The target is a putative pterin-4-alpha-carbinolamine dehydratase from Nocardioidaceae.

Target sequence: MGETLSDQQVHDAGLSGWALRDDALHLHCATGDFATGLALVNEVGAAAEDANHHPDIDLRYGEVTIRLSSHDVGGVSERDVALARRISELAAGAGVKTTAG

Starting antibody Fv, with VH and VL each numbered sequentially: VH: QVQLPESGPRLVKPSETLSLTCSVSGESITVDLARWTWIRQHPGKGLEWIGNIFQEGDTNYSPSLKTRLTISIDTSKNQFYLRLNSATAADTAVYYCARRRWSYDEETEEWKLSAVWGQGTTVTVSS VL: DIVMTQSPLSLPVTPGEPASISCRSSQSLLTPLGVLFLDWYLQKPGQSPQLLIYLASNRASGVPDRFSGSGSGTYFTLKISRVEAEDVGVYYCMQSVQTPWTFGQGTKVEIK

Co-folded model of the target and the binder:
């Protein structure tokens, strides 16, 4: 909430695994099979509900792609950064390799 | 090597605010995927998680302490802080700061978890 | 809150012998991703805690391979294959599946 973060502010938030482009944060998760991807989507969904902030999610057979942006400010906000961090933690704990994507 | 010395008053009077500082050295407080955490240990007892803060300021608090608890961070000073209002004798404990961090090891292609704790500081709440 | 219960609370050991500590949680620590969010810490006398095992079975960096962890759902075990004098201290399990993160009561391991 509030205002969009600059490119430098996003970089300084320690989300080097995420790509900033098109006014959004992007993450690619190499989940390897559909069951892992679906489980990841469910965990990400629960985190999004708790934060009352929701990503776009693309679930494929062996990968999940996640996009975070804030419509009310037209770019990346602190809410996106907070949720992105939680998503990165979920992927790390599950042994899922992530790339900026 | 990362070090997390805790500092602050060792004696706090009842009803006053318990305030502690964790000074982070050996790495930036802005490193990826770190949880900057406060934990306490009551005399002769086990460990109690108090809460954590992330570098962007988002927090998680123990529900039993939430109404009195503030954790804050100052990335320019490489420090994070604990404030516990309305202290009582039950808040007497050794207070630890800690960092729990995920990192991806490119050599093994595995996520690794690390945890570093400060040496602890004893705070006594007494009239 | 998830209650973590350790057994035994006191464990006298003879160096060279195996030791085993159990930890039970009031709820499953298994996530939909198949991950067990259970860690083990050791607090040696006069020191702060140090991480031994994370995600039930992974040894933290620098931890000797005589330490191993296992478990499923709500029941977890830390084993020391041959206890050494330096292994004395209080062992804690901790769940990190949900906040508040909670610890077991501790198991004091000491040389008899």
């Amino acid at each position: 909430m509030g205002e969009t973060l600059s490119d430098q502010q996003v970089h300084d938030a320690g989300l080097s695994g995420w790509a900033l482009r098109d006014d959004a944060l992007h993450l690619h998760c190499a989940t390897g099979d559909f069951a892992t991807g679906l489980a990841l989507v469910n965990e990400v969904g629960a985190a999004a509900e708790d934060a009352n902030h929701h990503p776009d999610i693309d679930l494929r057979y062996g990968e999940v792609t996640i996009r975070l942006s804030s419509h009310d400010v037209g770019g990346v906000s602190e809410r996106d950064v907070a949720l992105a961090r939680r998503i990165s933690e979920l992927a790390a704990g599950a042994g899922v390799k992530t790339t900026a994507g | 090597q990362v070090q997390l010395p805790e500092s602050g008053p060792r004696l706090v009077k009842p009803s006053e605010t318990l305030s502690l500082t964790c000074s982070v050295s050996g790495e930036s407080i802005t490193v990826d995927l770190a949880r900057w955490t406060w934990i306490r240990q009551h005399p002769g007892k086990g460990l109690e998680w108090i809460g954590n803060i992330f570098q962007e300021g988002d927090t998680n608090y123990s529900p039993s302490l939430k109404t009195r608890l503030t954790i804050s961070i100052d990335t320019s000073k490489n420090q994070f802080y604990l404030r516990l209002n309305s202290a009582t004798a039950a808040d007497t404990a050794v207070y630890y700061c800690a960092r729990r961090r995920w990192s991806y090891d490119e050599e093994t292609e595995e996520w690794k978890l690390s945890a570093v704790w400060g040496q602890g500081t004893t705070v006594t709440v007494s009239s | 809150d998830i209650v973590m219960t350790q057994s035994p609370l006191s464990l006298p050991v003879t160096p060279g012998e195996p030791a085993s500590i159990s930890c039970r949680s009031s709820q499953s620590l298994l996530t939909p991703l198949g991950v067990l969010f259970l860690d083990w810490y050791l607090q040696k006398p006069g020191q702060s805690p140090q991480l031994l095992i994370y995600l039930a079975s992974n040894r933290a960096s620098g931890v000797p391979d005589r330490f191993s962890g296992s478990g499923s759902g709500t029941y977890f075990t830390l084993k020391i294959s041959r206890v050494e004098a330096e292994d004395v201290g209080v062992y804690y399990c901790m769940q990190s599946v949900q906040t508040p993160w909670t610890f077991g009561q501790g198991t004091k391991v000491e040389i008899k």

All structures and binding effects described here are computed, not measured.

## Variant 1: VH 58 and VL 97

The first substitutions are VH Asp58→Glu + VL Val97→Leu. Asp58, in CDR-H2, only grazes target Ala82, and Val97, in CDR-L3, has no lasting contact. With both changes, the binder is predicted to grip better, and this becomes the baseline.

VH Glu58 forms a salt bridge with target Arg85, while VL Leu97 brushes target Arg86. Glutamate's extra methylene plausibly brings its charge within reach, though neither substitution is tested alone.

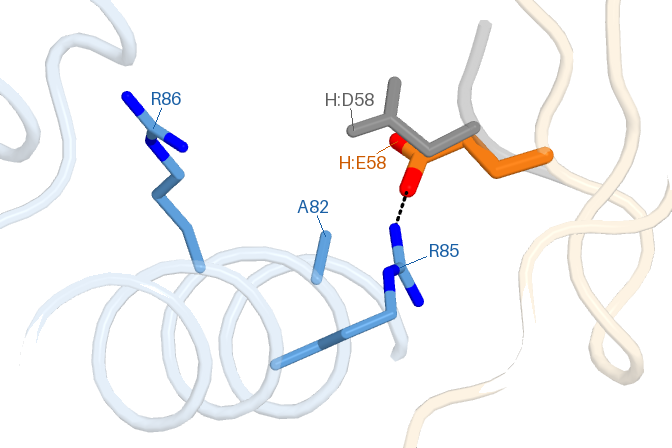
VH Asp58→Glu near target Ala82, Arg85 and Arg86, with the old side chain gray, the new one orange and the target's residues blue. The close-ups each come from a single predicted structure, whose polar contacts are dashed; a bond that most other predictions lack is treated as absent in the text.

## Variant 2: VH 33 and VL 35

VH Leu33→Tyr + VL Val35→Pro alters CDR-H1, where Leu33 rests on target Ser88, and CDR-L1, where Val35 lies against target Gly93 and Ala94. The pair is expected to impair binding severely.

No reliable bound arrangement emerges. Tyrosine may be too bulky, or proline may distort its loop.

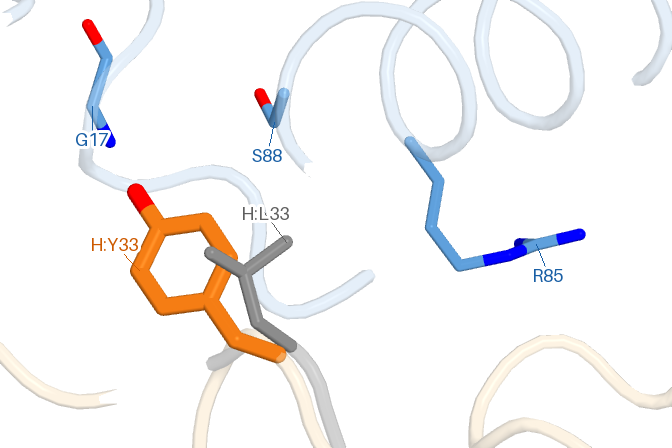
VH Leu33→Tyr, overlaid on the baseline's pose, near target Gly17, Arg85 and Ser88.

## Variant 3: VL 33

VL Leu33→Arg replaces a CDR-L1 residue nestled among target Ala39, Leu40, Glu43 and Ala94, its backbone hydrogen-bonded to Glu43. The predicted result is a far worse binder.

The antibody cannot be placed with confidence. Despite the nearby glutamate, this largely nonpolar patch seems unsuited to a long, charged side chain.

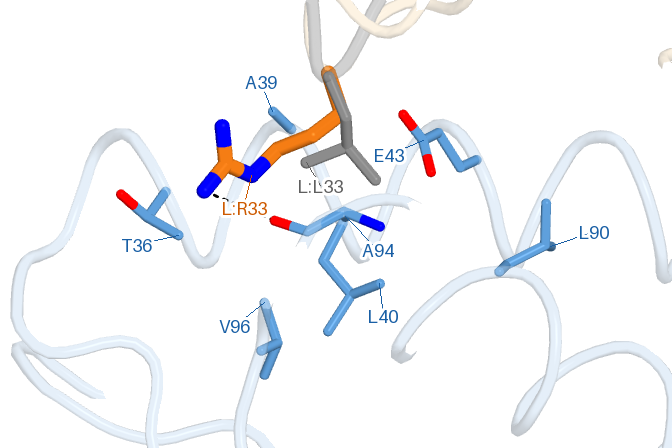
VL Leu33→Arg among target Ala39, Leu40, Glu43 and Ala94.

## Variant 4: VL 31 and 33

VL Thr31→Leu + VL Leu33→Gly removes that same leucine along with a threonine that hydrogen-bonds to target Glu43. This makes predicted binding weaker.

VL Leu31 leans on Glu43 without the bond, and VL Gly33 scarcely reaches target Ala39 and Glu43. Lost packing and hydrogen bonding likely outweigh a new bond from the VL Leu97 backbone to target Arg86.

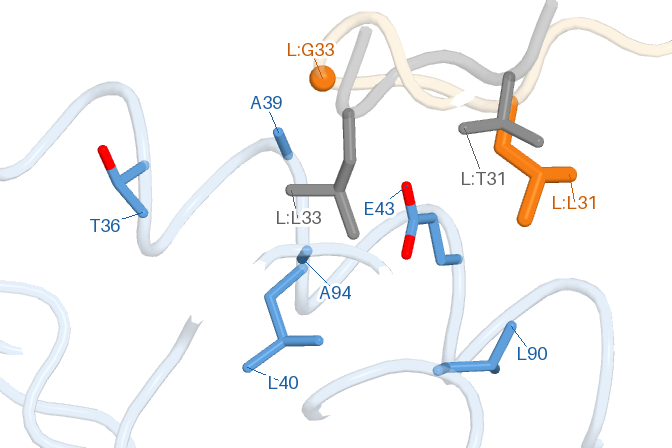
VL Thr31→Leu + VL Leu33→Gly beside target Ala39, Leu40, Glu43 and Ala94.

## Variant 5: VH 56 and VL 35

VH Glu56→Arg + VL Val35→Trp changes a CDR-H2 glutamate that touches target Val81 and pairs with Arg85, plus the valine against target Gly93 and Ala94. In this variant, interaction is expected to be strongly disfavoured.

There is no trustworthy pose to inspect. Repulsion between arginines and crowding by tryptophan are both plausible.

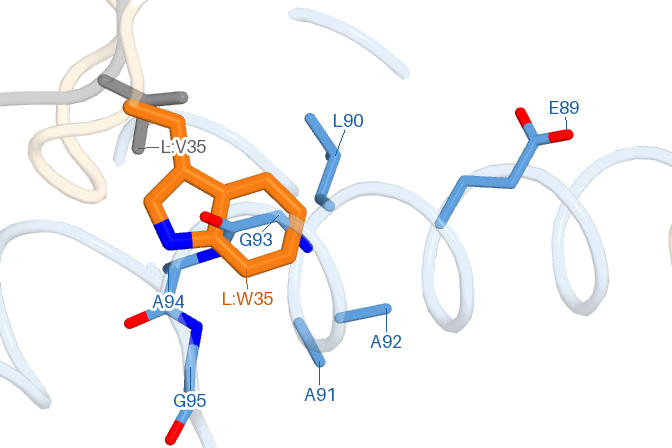
VL Val35→Trp, overlaid on the baseline's pose, near target Gly93 and Ala94.

## Variant 6: VH 32

VH Asp32→Gly strips a CDR-H1 side chain that contacts target Gly14 and hydrogen-bonds to Ser16. This variant is predicted to bind less strongly.

Glycine keeps only a faint contact with Gly14. The missing hydrogen bond, perhaps with added loop flexibility, is the likely cost.

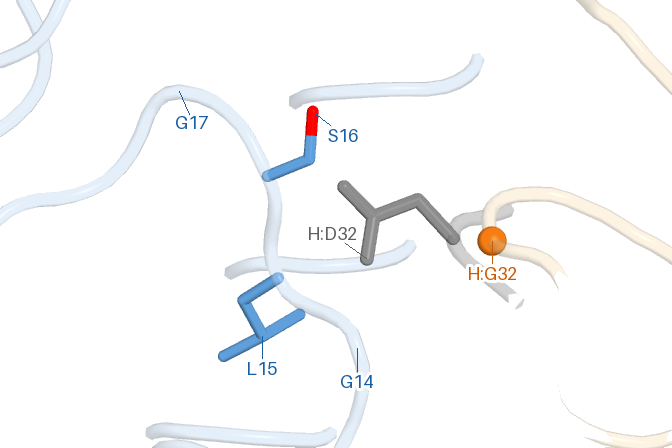
VH Asp32→Gly beside target Gly14, Leu15 and Ser16.

## Variant 7: VH 54

VH Phe54→Trp enlarges a CDR-H2 ring lying against target Arg85. With it, the modelled binder grips about the same, so the baseline stays.

Tryptophan reaches target Glu89 as well as Arg85, and VH Asp32, Gln55 and Glu56 add contacts with Arg85. However, VH Gln55 loses target Asp12 and Ala13, so gains and losses may cancel.

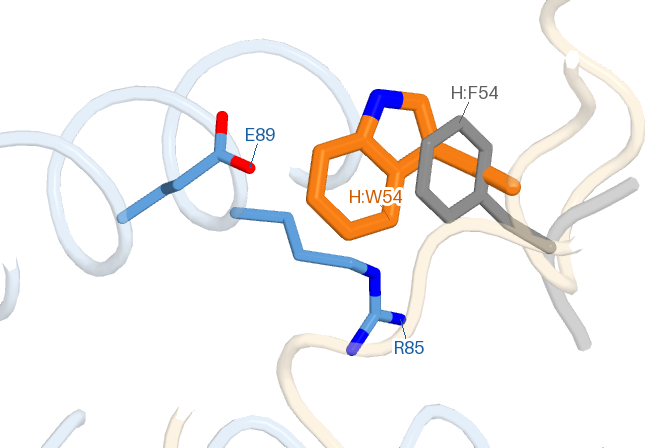
VH Phe54→Trp beside target Arg85 and Glu89.

## Variant 8: VH 54

VH Phe54→Gln trades the same ring on target Arg85 for a flexible amide. This is expected to impair binding.

Glutamine merely skims target Arg85 and Glu89. Neighbours gain contacts there, but VH Gln55 again loses target Asp12 and Ala13, and VH Glu56 leaves target Val81. Since tryptophan is tolerated despite similar shifts, a flat aromatic face against the arginine seems to matter.

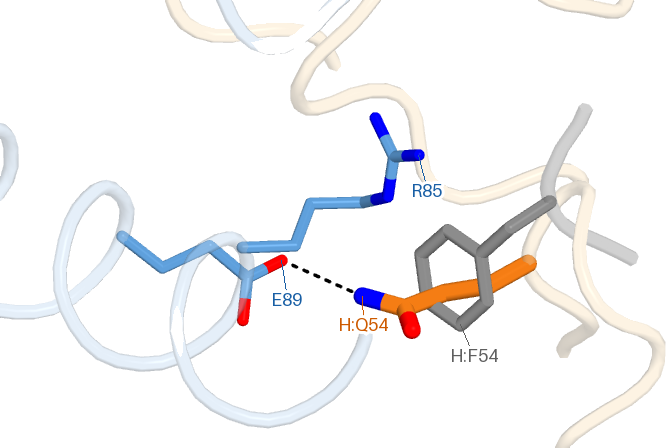
VH Phe54→Gln beside target Arg85 and Glu89.

## Variant 9: VH 56 and 58

VH Glu56→Asp + VH Glu58→Asn alters both salt bridges to target Arg85. It is predicted to be a neutral change, and is not kept.

VH Asp56 retains its bridge and touches target Ala13 instead of Val81, while VH Asn58 hardly meets Arg85. One bridge may suffice here, which cautions against crediting Glu58 alone for variant 1.

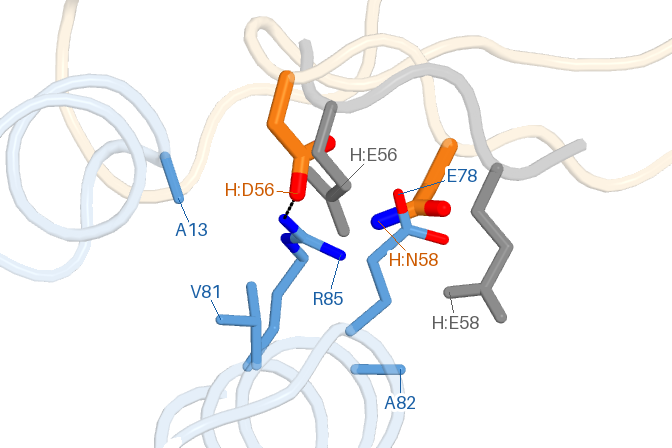
VH Glu56→Asp + VH Glu58→Asn near target Ala13, Val81 and Arg85.

## Variant 10: VL 37

VL Phe37→Tyr adds a hydroxyl to a CDR-L1 ring with no persistent target contact. It makes predicted binding stronger and joins the baseline.

Tyrosine lightly touches target Leu90 and Gly93. Such marginal contacts do not really explain the gain.

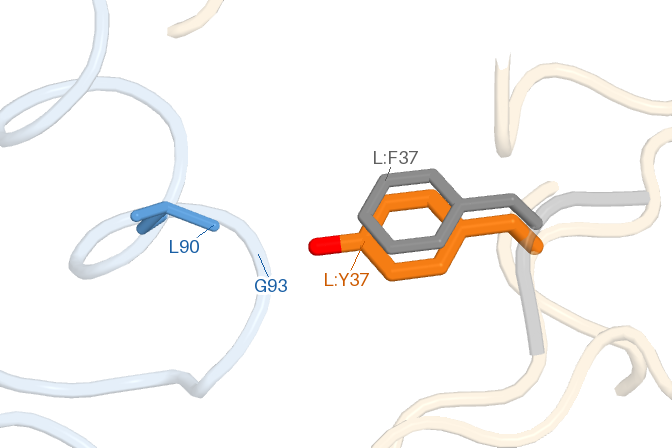
VL Phe37→Tyr near target Leu90 and Gly93.

## Variant 11: VH 54 and VL 55

VH Phe54→Leu + VL Leu55→Pro replaces the ring on target Arg85 and a CDR-L2 leucine on target Gly93. Interaction is predicted to be disfavoured.

Neither new residue holds a contact. VH Asp32 and Gln55 lose their hydrogen bonds to target Ser16 and Asp12, although CDR-H1 gains contacts with target Arg85 and Glu89. Lost packing at either substituted position could be responsible.

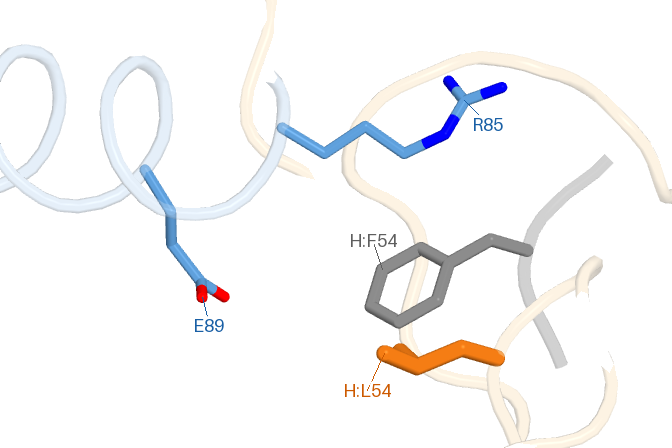
VH Phe54→Leu near target Arg85 and Glu89.

## Variant 12: VH 56

VH Glu56→Asp, now alone, shortens the acid that meets target Val81 and Arg85. The variant is expected to bind about as strongly, and the baseline is unchanged.

Aspartate again touches target Ala13 and bridges to Arg85, while VH Glu58 settles against target Ala82. Charge appears to matter more than length here.

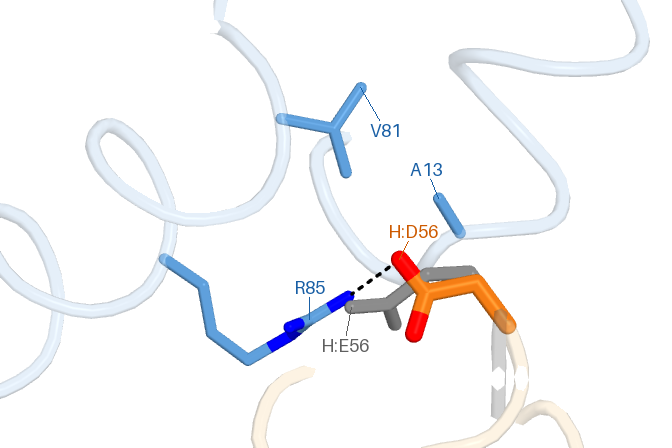
VH Glu56→Asp near target Ala13, Val81 and Arg85.

## Variant 13: VH 33 and 111

VH Leu33→Ile + VH Trp111→Leu changes the leucine on target Ser88 and a CDR-H3 tryptophan that covers target Ala92 and Gly95 and hydrogen-bonds to the Val96 backbone. With these, the binder is expected to grip far worse.

VH Ile33 contacts target Leu15, Arg85 and Glu89, but VH Leu111 only grazes target Ala92. VH Asp32 and Tyr104 also lose their packing against target Gly14 and Lys97, respectively. Losing the broad indole and its hydrogen bond is a plausible cause, though isoleucine may contribute.

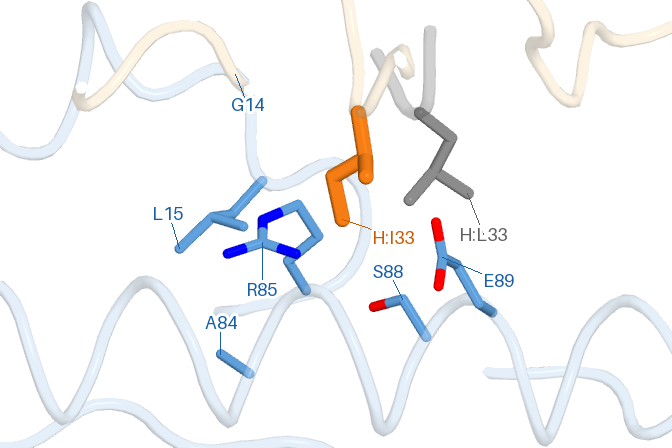
VH Leu33→Ile among target Leu15, Arg85, Ser88 and Glu89.

## Variant 14: VH 55 and 56

VH Gln55→Ser + VH Glu56→Asp shortens two CDR-H2 neighbours. The glutamine bonds to the target's Asp12 backbone and touches Ala13, while the glutamate meets target Val81 and Arg85. The pair is predicted to improve binding, and both enter the baseline.

VH Ser55 hydrogen-bonds to the backbones of Asp12 and Ala13, and VH Asp56 keeps the salt bridge. VH Thr30 and Asp32 gain packing against target Asp12 and Ser16. Because Asp56 alone is neutral, serine likely makes the difference, at least in this pairing, perhaps by letting the loops sit closer.

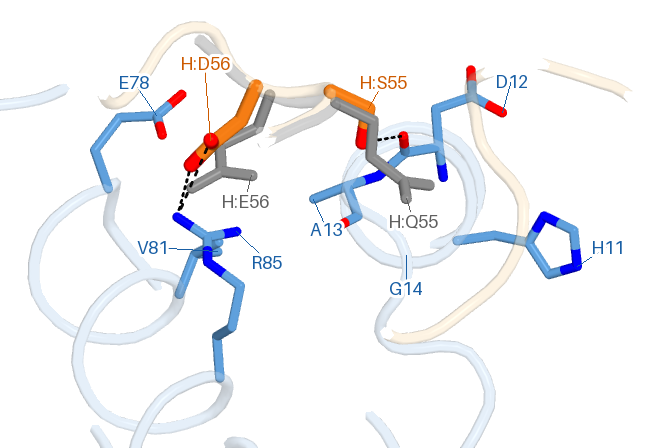
VH Gln55→Ser + VH Glu56→Asp near target Asp12, Ala13 and Arg85.

## Variant 15: VH 30 and 31

VH Thr30→His + VH Val31→Asn modifies CDR-H1, where the threonine rests on target Asp12 and the valine brushes target Gly14. This is modelled as a much worse binder.

VH His30 touches Asp12 and bonds to its backbone, but VH Asn31 has no stable contact and VH Ser55 loses both bonds to the target backbone. Histidine may displace the serine, or losing valine may reshape the loop.

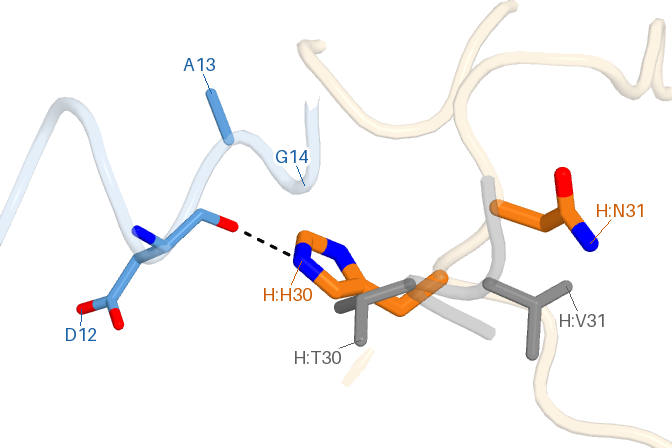
VH Thr30→His + VH Val31→Asn near target Asp12, Ala13 and Gly14.

## Variant 16: VH 54 and 104

VH Phe54→Ile + VH Tyr104→Phe alters the ring on target Arg85 and a CDR-H3 ring on target Lys97. Together they make computed binding weaker.

VH Phe104 still lies against Lys97, but VH Ile54 scarcely reaches Arg85. VH Thr30 and Ser55 lose contacts with target Asp12, and VH Asp32 loses a bond to target Ser16. This fits an aromatic preference at VH 54, without excluding a role for the tyrosine hydroxyl.

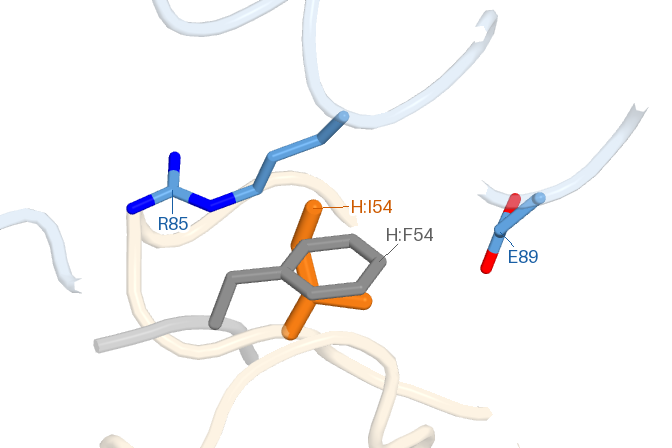
VH Phe54→Ile near target Arg85 and Glu89.

## The resulting design

The best design is variant 14, predicted to bind far better than the start, with a confidently modelled interface. It carries VH Gln55→Ser + VH Glu56→Asp + VH Asp58→Glu + VL Phe37→Tyr + VL Val97→Leu.

Final sequence: VH: QVQLPESGPRLVKPSETLSLTCSVSGESITVDLARWTWIRQHPGKGLEWIGNIFSDGETNYSPSLKTRLTISIDTSKNQFYLRLNSATAADTAVYYCARRRWSYDEETEEWKLSAVWGQGTTVTVSS VL: DIVMTQSPLSLPVTPGEPASISCRSSQSLLTPLGVLYLDWYLQKPGQSPQLLIYLASNRASGVPDRFSGSGSGTYFTLKISRVEAEDVGVYYCMQSLQTPWTFGQGTKVEIK

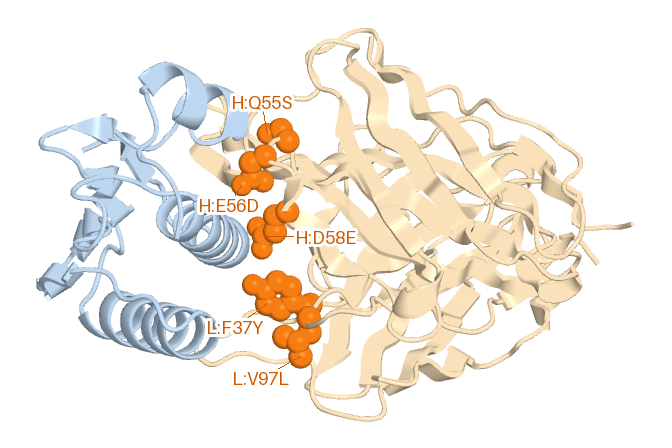
The final complex, with the target pale blue, the binder pale orange and the side chains that differ from the start as orange spheres.

Around target Arg85, the predictions favour an aromatic ring at VH 54 and an acid of either length at VH 56, with VH Glu58 supplying a second, possibly dispensable, salt bridge. Along target Asp12 to Ser16, they favour short hydrogen-bonding side chains, VH Ser55 and Asp32. The final model also pairs VH Arg35 with target Glu89, and VH Glu106 with target Lys97.

The favoured nonpolar contacts place VL Leu33 by target Ala39 and Leu40, VH Leu33 on target Ser88, and VL Val35, VL Leu55, VH Trp102 and VH Trp111 over target Ala92 to Gly95. Nearby, tyrosine is preferred to phenylalanine at VL 37.

The predictions argue most directly against arginine at VL 33, glycine at VH 32 and losing the ring at VH 54. Paired substitutions also suggest avoiding proline at VL contact positions, charge reversal at VH 56, extra bulk at VL 35, a smaller residue at VH 111, and changes that disrupt the hydrogen bonds of VH Ser55.